Substitutions in a minibinder against a redoxin domain-containing protein

Target, from Actinomycetota: MLQPGDRIPDAQVWTAPREPPVTLVEALVGADLTLLCFYPFDWSRTCTNEVFLLRDRRSDLERVGIRPVAISRDSPWSHEAWAMTLGVDDVPLLSDWSGEATRGFGVARELYGMAGVPDRCAFLIAGDTVRASWYLGSELPDIDAVIAAASSLSP

Starting binder, 82 residues: SWREAVQEVIDYVDEYPQNEEIKADMLKKLQDVKDGKVEDKEEAMLELIWQAQQLAGQEPENFVFKLILKIGKANLQIQAEQ

Predicted structure:
Amino acid sequence: MLQPGDRIPDAQVWTAPREPPVTLVEALVGADLTLLCFYPFDWSRTCTNEVFLLRDRRSDLERVGIRPVAISRDSPWSHEAWAMTLGVDDVPLLSDWSGEATRGFGVARELYGMAGVPDRCAFLIAGDTVRASWYLGSELPDIDAVIAAASSLSP
Amino acid sequence: SWREAVQEVIDYVDEYPQNEEIKADMLKKLQDVKDGKVEDKEEAMLELIWQAQQLAGQEPENFVFKLILKIGKANLQIQAEQ
């Protein structure tokens, strides 16, 4: 699992069906800080609650310069269908369809007999550098702790 | 009901005439979920979504999107009724 000070991998991610992939760095451009939240599967109960949490706390995060972004190994097709079904359009879902980011962050696990699934982990990223990381397991991100971590980074 | 949602997925998969091995495997898994023959319905449906995503590039893109949507919605309904 990547640690504070590590560079994020040069991984391909998909932002939409029928679009070519972009690099993860390119997908994160436009925010001072990104909260990148790895989760195991679209459509699961816990992961649905996580996306709702990020939506509900988005304004709190943005107030301190943090953009929430969620990432899984599901295809951009699954992300599009899931976001449409949940009615959530303001939390970006990145597809690590190839598995490059999951491997490069060191968050891959086996779950339900499926290899290379991202474990639930969150990373606070500035540019291309990890500034904080959390292993979450079955828990959702602690948004207050994330905000506190961002405040300690900036004098 | 969640059983009706699973039946809709079965009907959709059954209509697709190609890739008989994948079709047969998906239909068996879906029927086992509907019949209560699986220990964890959510796990089974998530496995089916992963399986469906492997069809991208092999099957028509519209078919893959609708398949994922139908399996996913059925799984959400299973969750709501548990």

The site on the target includes loop residues Phe41, Trp43, Ser44, Asp74 and Ser75, a helical surface from Trp77 to Thr85, and Arg18, Arg45, Trp97, Tyr112 and Met114. The binder meets it mainly with its third and fourth helices. All structures and binding outcomes here come from computation, not measurement. Every substitution is made in the binder, and each design is compared with the reference, the best design up to that point.

1. The p.Leu76His and p.Gln79Glu variant has essentially unchanged predicted binding. His76 rests on target Trp43 as leucine does and adds a hydrogen bond to its backbone. Glu79 stays against target Arg45, but bonds to that residue's backbone instead of Trp43's. Similar contacts survive, and the starting binder remains the reference.

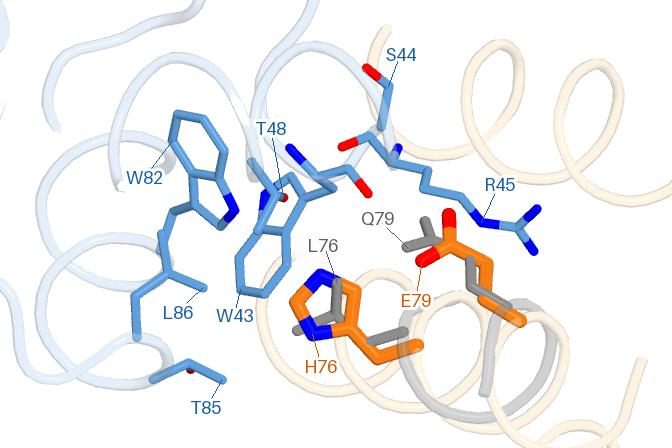
Position 76 and 79 substitutions p.Leu76His and p.Gln79Glu near target Trp43, Arg45 and Thr85, with old side chains gray, new ones orange and target residues blue. In every panel, a dashed line is a polar contact in that particular model; only those that persist from model to model count as bonds in the text.

2. The p.Leu76Lys variant is predicted to associate less readily than the reference. Lys76 leaves target Trp43 for Thr85, which binder Lys73 no longer touches. Leucine and histidine both cover the tryptophan, so losing that cover is a plausible cost. Leu76 stays.

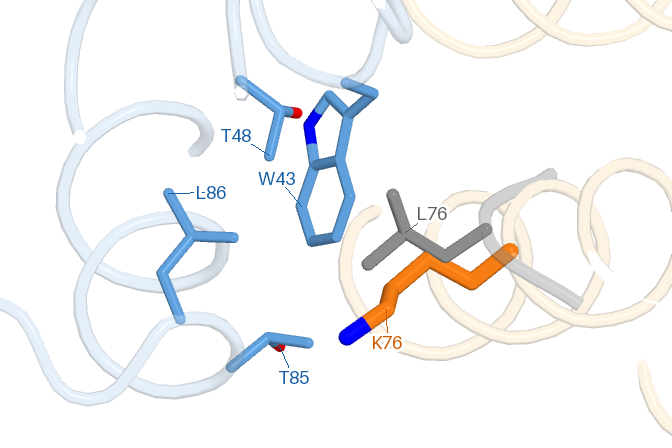
The p.Leu76Lys substitution with target Trp43, Thr48, Thr85 and Leu86.

3. With p.Gly72Ile, the binder is expected to bind much less tightly. Gly72 only grazes target Trp43, and the isoleucine variant cannot be placed reliably on the target, leaving no new contacts to interpret. A branched side chain probably takes up room that the tryptophan needs. Gly72 is kept.

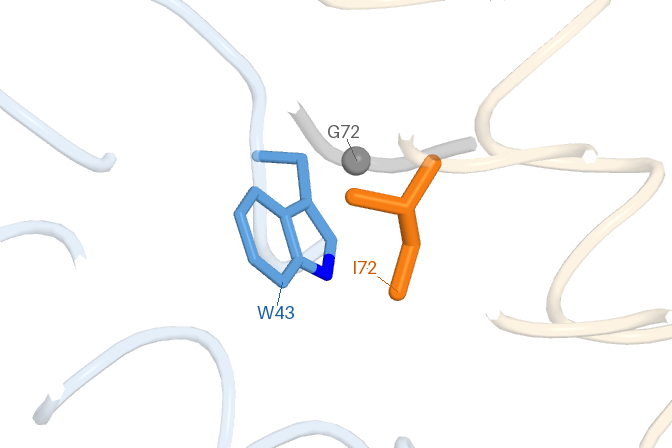
The p.Gly72Ile substitution beside target Trp43.

4. The p.Gln79Arg variant is the weaker binder in the prediction. Arg79 preserves glutamine's hydrogen bond to the target Trp43 backbone and its packing on Arg45, and also bonds to the Ser44 backbone. The contacts do not explain the decline, though a positive charge beside target Arg45 may be unfavorable. The substitution is dropped.

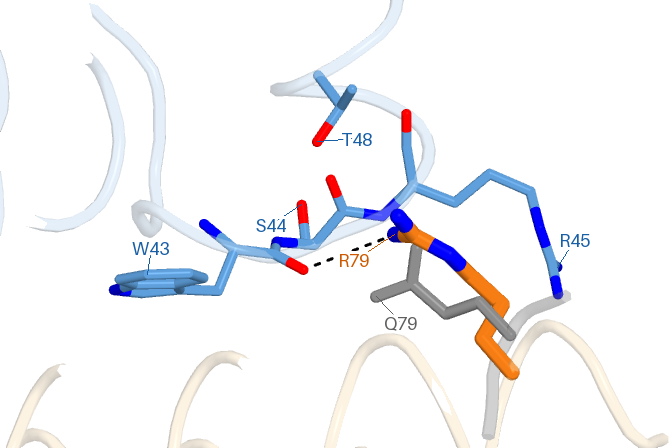
The p.Gln79Arg substitution with target Trp43, Ser44 and Arg45.

5. For p.Gln53Tyr, predicted binding is severely impaired. Gln53 hydrogen-bonds to target Asp74 and Ser75 and lies against Ser78, whereas tyrosine engages only Ser75. Binder Ala56 also loses target Trp97, and Gln79 loses its bond to the target Trp43 backbone. The ring seems too bulky for this polar niche, and Gln53 stays.

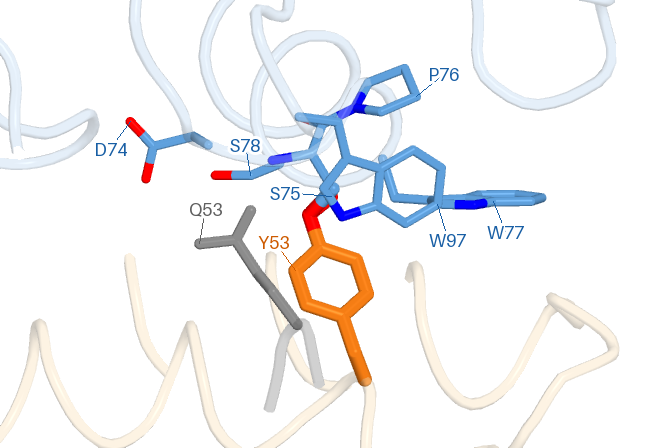
The p.Gln53Tyr substitution among target Asp74, Ser75, Ser78 and Trp97.

6. The p.Ser1Gly variant is predicted to associate more readily than the reference. Neither serine nor glycine makes lasting contact with the target from the binder's N-terminus, so the interface offers no explanation. This design becomes the reference.

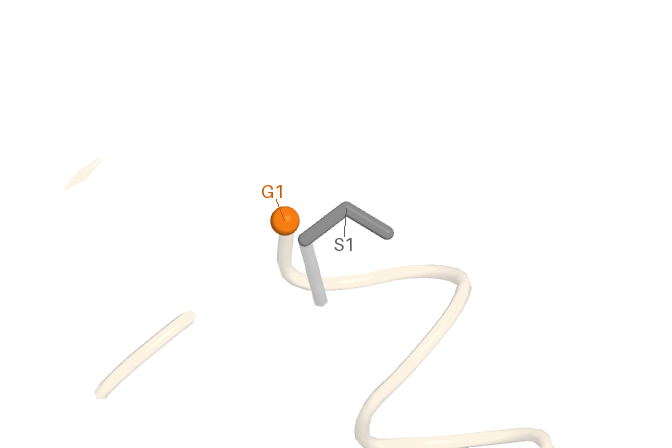
The p.Ser1Gly substitution, with no target residue near enough to draw.

7. With p.Glu42Met, the binder is expected to bind less tightly. Glu42 lies against target Ser44 and hydrogen-bonds to the Arg45 backbone. Methionine, lacking a comparable polar tip, settles on target Tyr112 instead. Binder Leu46 loses target Trp43 and Ser44, and Gln53 loses its bond to target Asp74, although Gln79 gains contact with Ser44. Releasing the backbone bond may unsettle the third helix. Glu42 is retained.

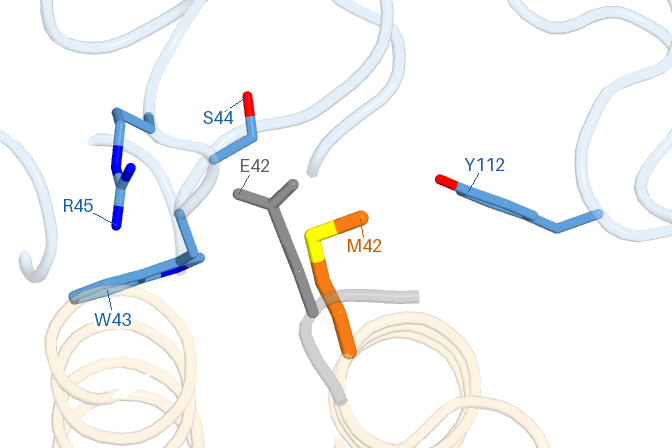
The p.Glu42Met substitution with target Ser44, Arg45 and Tyr112.

8. Built from the reference, the p.Glu47Lys and p.Asn62Asp variant is the stronger binder as modelled. Glu47 only brushes target Tyr112 and Met114, while Lys47 packs against Tyr112, an aromatic surface that can suit lysine's long chain and positive charge. Position 62 has no persistent target contact with either residue. The substitutions cannot be credited separately, and both enter the reference.

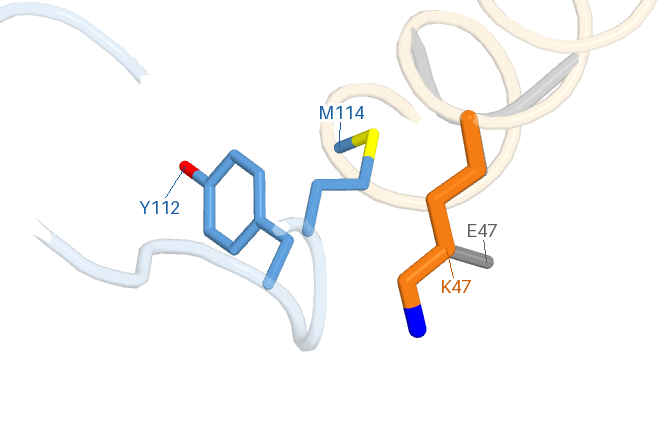
The p.Glu47Lys substitution beside target Tyr112 and Met114.

9. The p.Glu42Gln and p.Trp50Tyr variant has impaired predicted binding. Gln42 gives up target Ser44 and Arg45 for a hydrogen bond to Tyr112. Tyr50 keeps tryptophan's contact with target Met114 but loses Arg73. Binder Leu46 trades target Ser44 for Tyr112, Lys47 bonds to the Tyr112 backbone, and Gln79 picks up Ser44. The third helix appears to shift toward Tyr112. Either substitution could be responsible, and neither is kept.

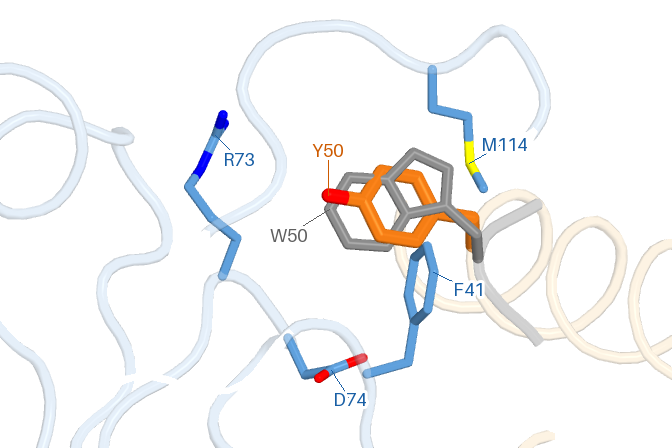
The p.Trp50Tyr substitution with target Phe41, Arg73, Asp74 and Met114.

10. The p.Ala56Leu variant is predicted to associate more readily than the reference. In the reference, Ala56 sits against target Trp77, and leucine meets the same ring with a larger nonpolar side chain. A salt bridge also appears between binder Asp62 and target Arg18. Fuller coverage of the tryptophan is a likely contributor, and this design is the new reference.

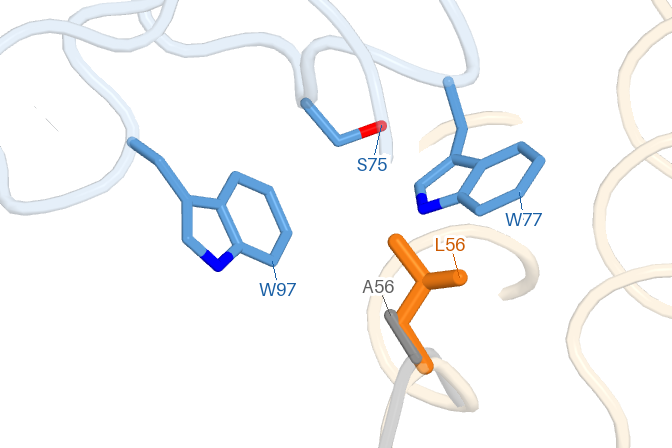
The p.Ala56Leu substitution near target Ser75, Trp77 and Trp97.

11. With p.Lys47Glu and p.Gln53Tyr, the binder is expected to bind far less tightly. Glu47 moves from target Tyr112 to Met114. Tyr53 hydrogen-bonds to target Asp74 and Ser78, but lacks glutamine's bonds to Ser75 and its contact with Trp97. Binder Leu46 and Trp50 rearrange their contacts, and Asp62 parts from target Arg18. Tyr53 alone is very costly in design 5, so it probably accounts for much of this loss. Both substitutions are discarded.

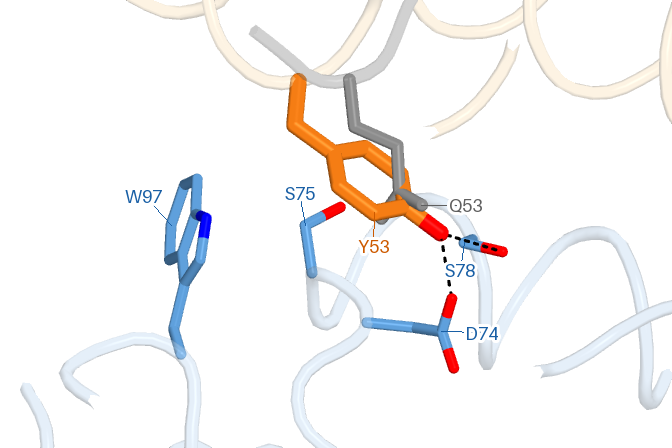
The p.Gln53Tyr substitution with target Asp74, Ser75, Ser78 and Trp97.

12. The p.Leu56Ile and p.Lys73Gln variant is modelled as neither stronger nor weaker than the reference. Isoleucine takes over leucine's packing on target Trp77, and Gln73 stays on target Thr85 while adding a hydrogen bond to it. The bridge from binder Asp62 to target Arg18 disappears, suggesting that it is dispensable or that its loss is offset. The reference stands.

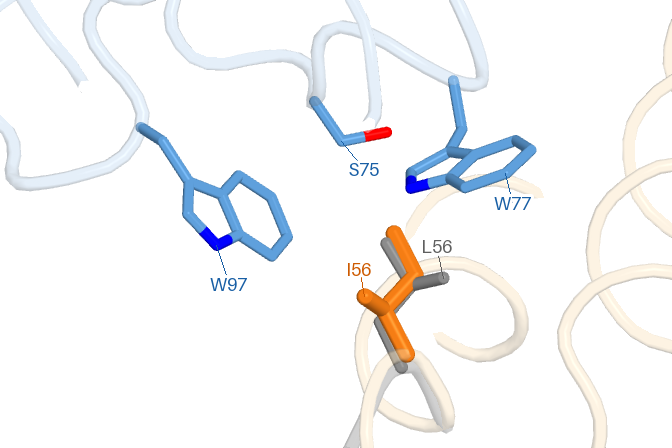
The p.Leu56Ile substitution near target Ser75, Trp77 and Trp97.

13. For p.Gln53Phe, predicted binding is greatly impaired. Phenylalanine touches target Asp74 and Ser75 but cannot replace glutamine's side-chain hydrogen bonds. Binder Asp62 loses target Arg18, and Gln79 loses its bond to the target Trp43 backbone. Since tyrosine also fares badly despite forming hydrogen bonds, aromatic bulk looks like the shared problem. Gln53 remains.

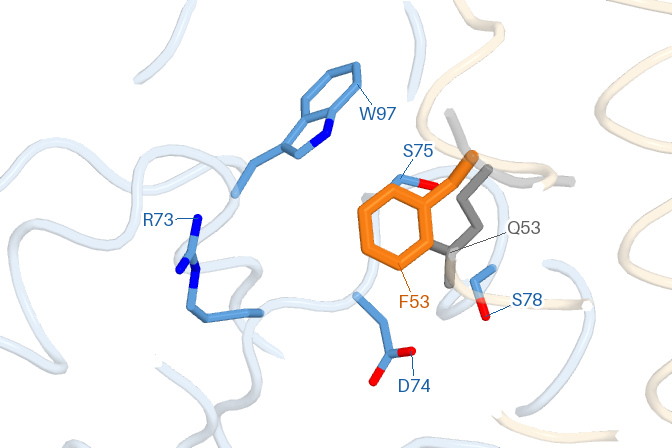
The p.Gln53Phe substitution among target Asp74, Ser75, Ser78 and Trp97.

14. The p.Gln79Trp variant is predicted to associate about as readily as the reference. Tryptophan forfeits the hydrogen bonds to target Trp43 and Arg45 but packs on Arg45 and Thr48, while binder Trp50 gains contact with target Asp74. Packing may compensate for the lost bonds, and the tolerance of bulk points to charge as the difficulty with Arg79. Gln79 is kept.

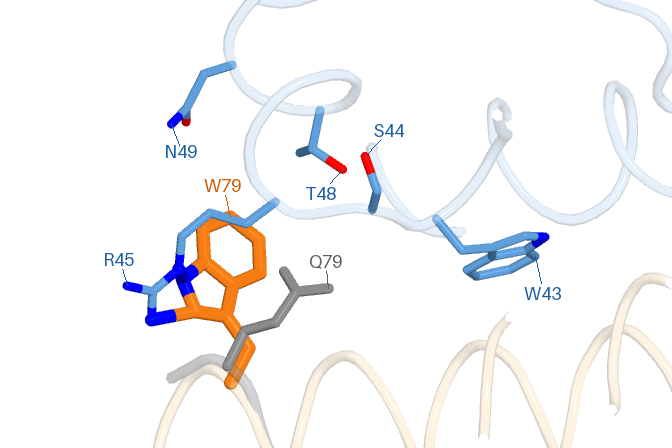
The p.Gln79Trp substitution with target Trp43, Arg45 and Thr48.

15. With p.Gln54Glu, the binder is expected to bind about as tightly. Gln54 just skims target Trp97, and glutamate has no regular partner, so the new charge apparently matters little. Binder Trp50 again picks up target Asp74, without evident benefit. The reference is unchanged.

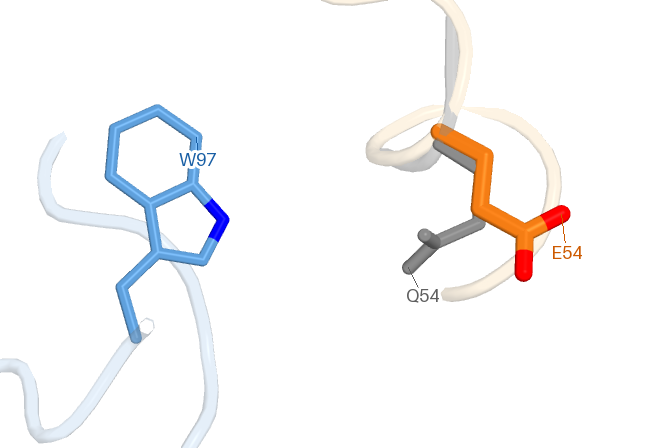
The p.Gln54Glu substitution beside target Trp97.

16. The p.Glu42Gln variant is neither clearly stronger nor weaker in the prediction. Gln42 reproduces glutamate's packing on target Ser44 and its bond to the Arg45 backbone, though binder Gln79 loses its bond to target Trp43. The negative charge therefore seems unnecessary. This also points toward p.Trp50Tyr, alone or in combination, as the liability in design 9, although the reference differs. Glu42 stays.

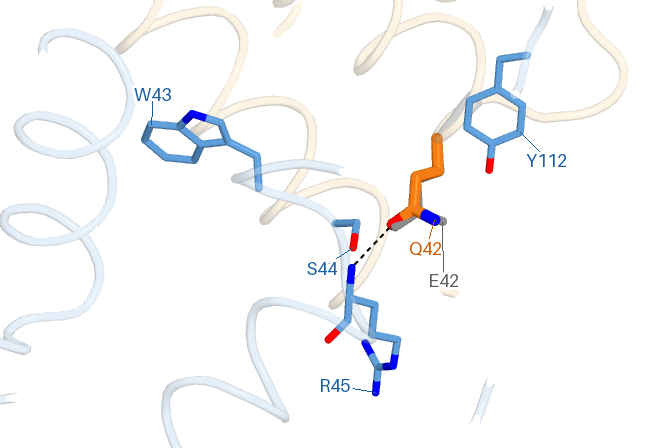
The p.Glu42Gln substitution with target Ser44, Arg45 and Tyr112.

The best overall is design 10, carrying p.Ser1Gly, p.Glu47Lys, p.Ala56Leu and p.Asn62Asp. It is predicted to bind far better than the starting binder, with a confidently modelled interface.

Final binder: GWREAVQEVIDYVDEYPQNEEIKADMLKKLQDVKDGKVEDKEEAMLKLIWQAQQLLGQEPEDFVFKLILKIGKANLQIQAEQ

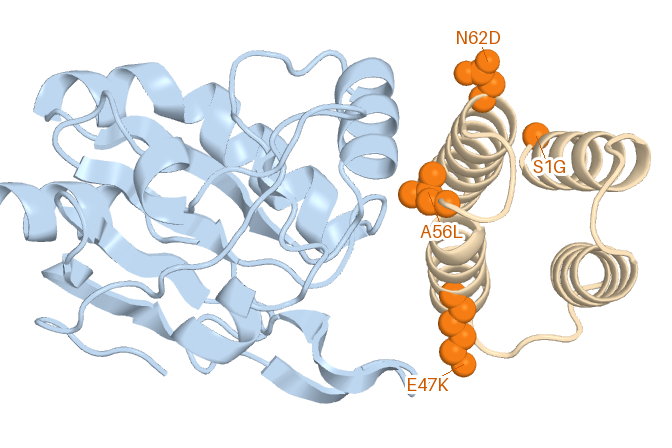
The whole final complex, with the target pale blue, the binder pale orange and side chains that differ from the start as orange spheres.

The predictions favor a binder that surrounds target Trp43 with nonpolar side chains, here Leu46, Ile49, Ile68 and Leu76, while leaving room with Gly72. They favor Gln53 for its slim shape and hydrogen bonds to target Asp74 and Ser75, and a polar Glu or Gln at binder position 42 to engage the target Arg45 backbone. Position 56 does better with leucine than alanine against target Trp77, and isoleucine appears acceptable. Binder Trp50, on target Arg73, Trp97 and Met114, is worth retaining.

Lys47 and Asp62 are favored as a pair, and Gly1 for no evident structural reason. Binder Glu61, Phe65, Leu69 and Asn75 also contact the target but are untested, while positions 54, 73 and 79 allow some variation. The predictions weigh most heavily against aromatic rings at binder position 53 and isoleucine at 72, and also against methionine at 42, lysine at 76 and arginine at 79.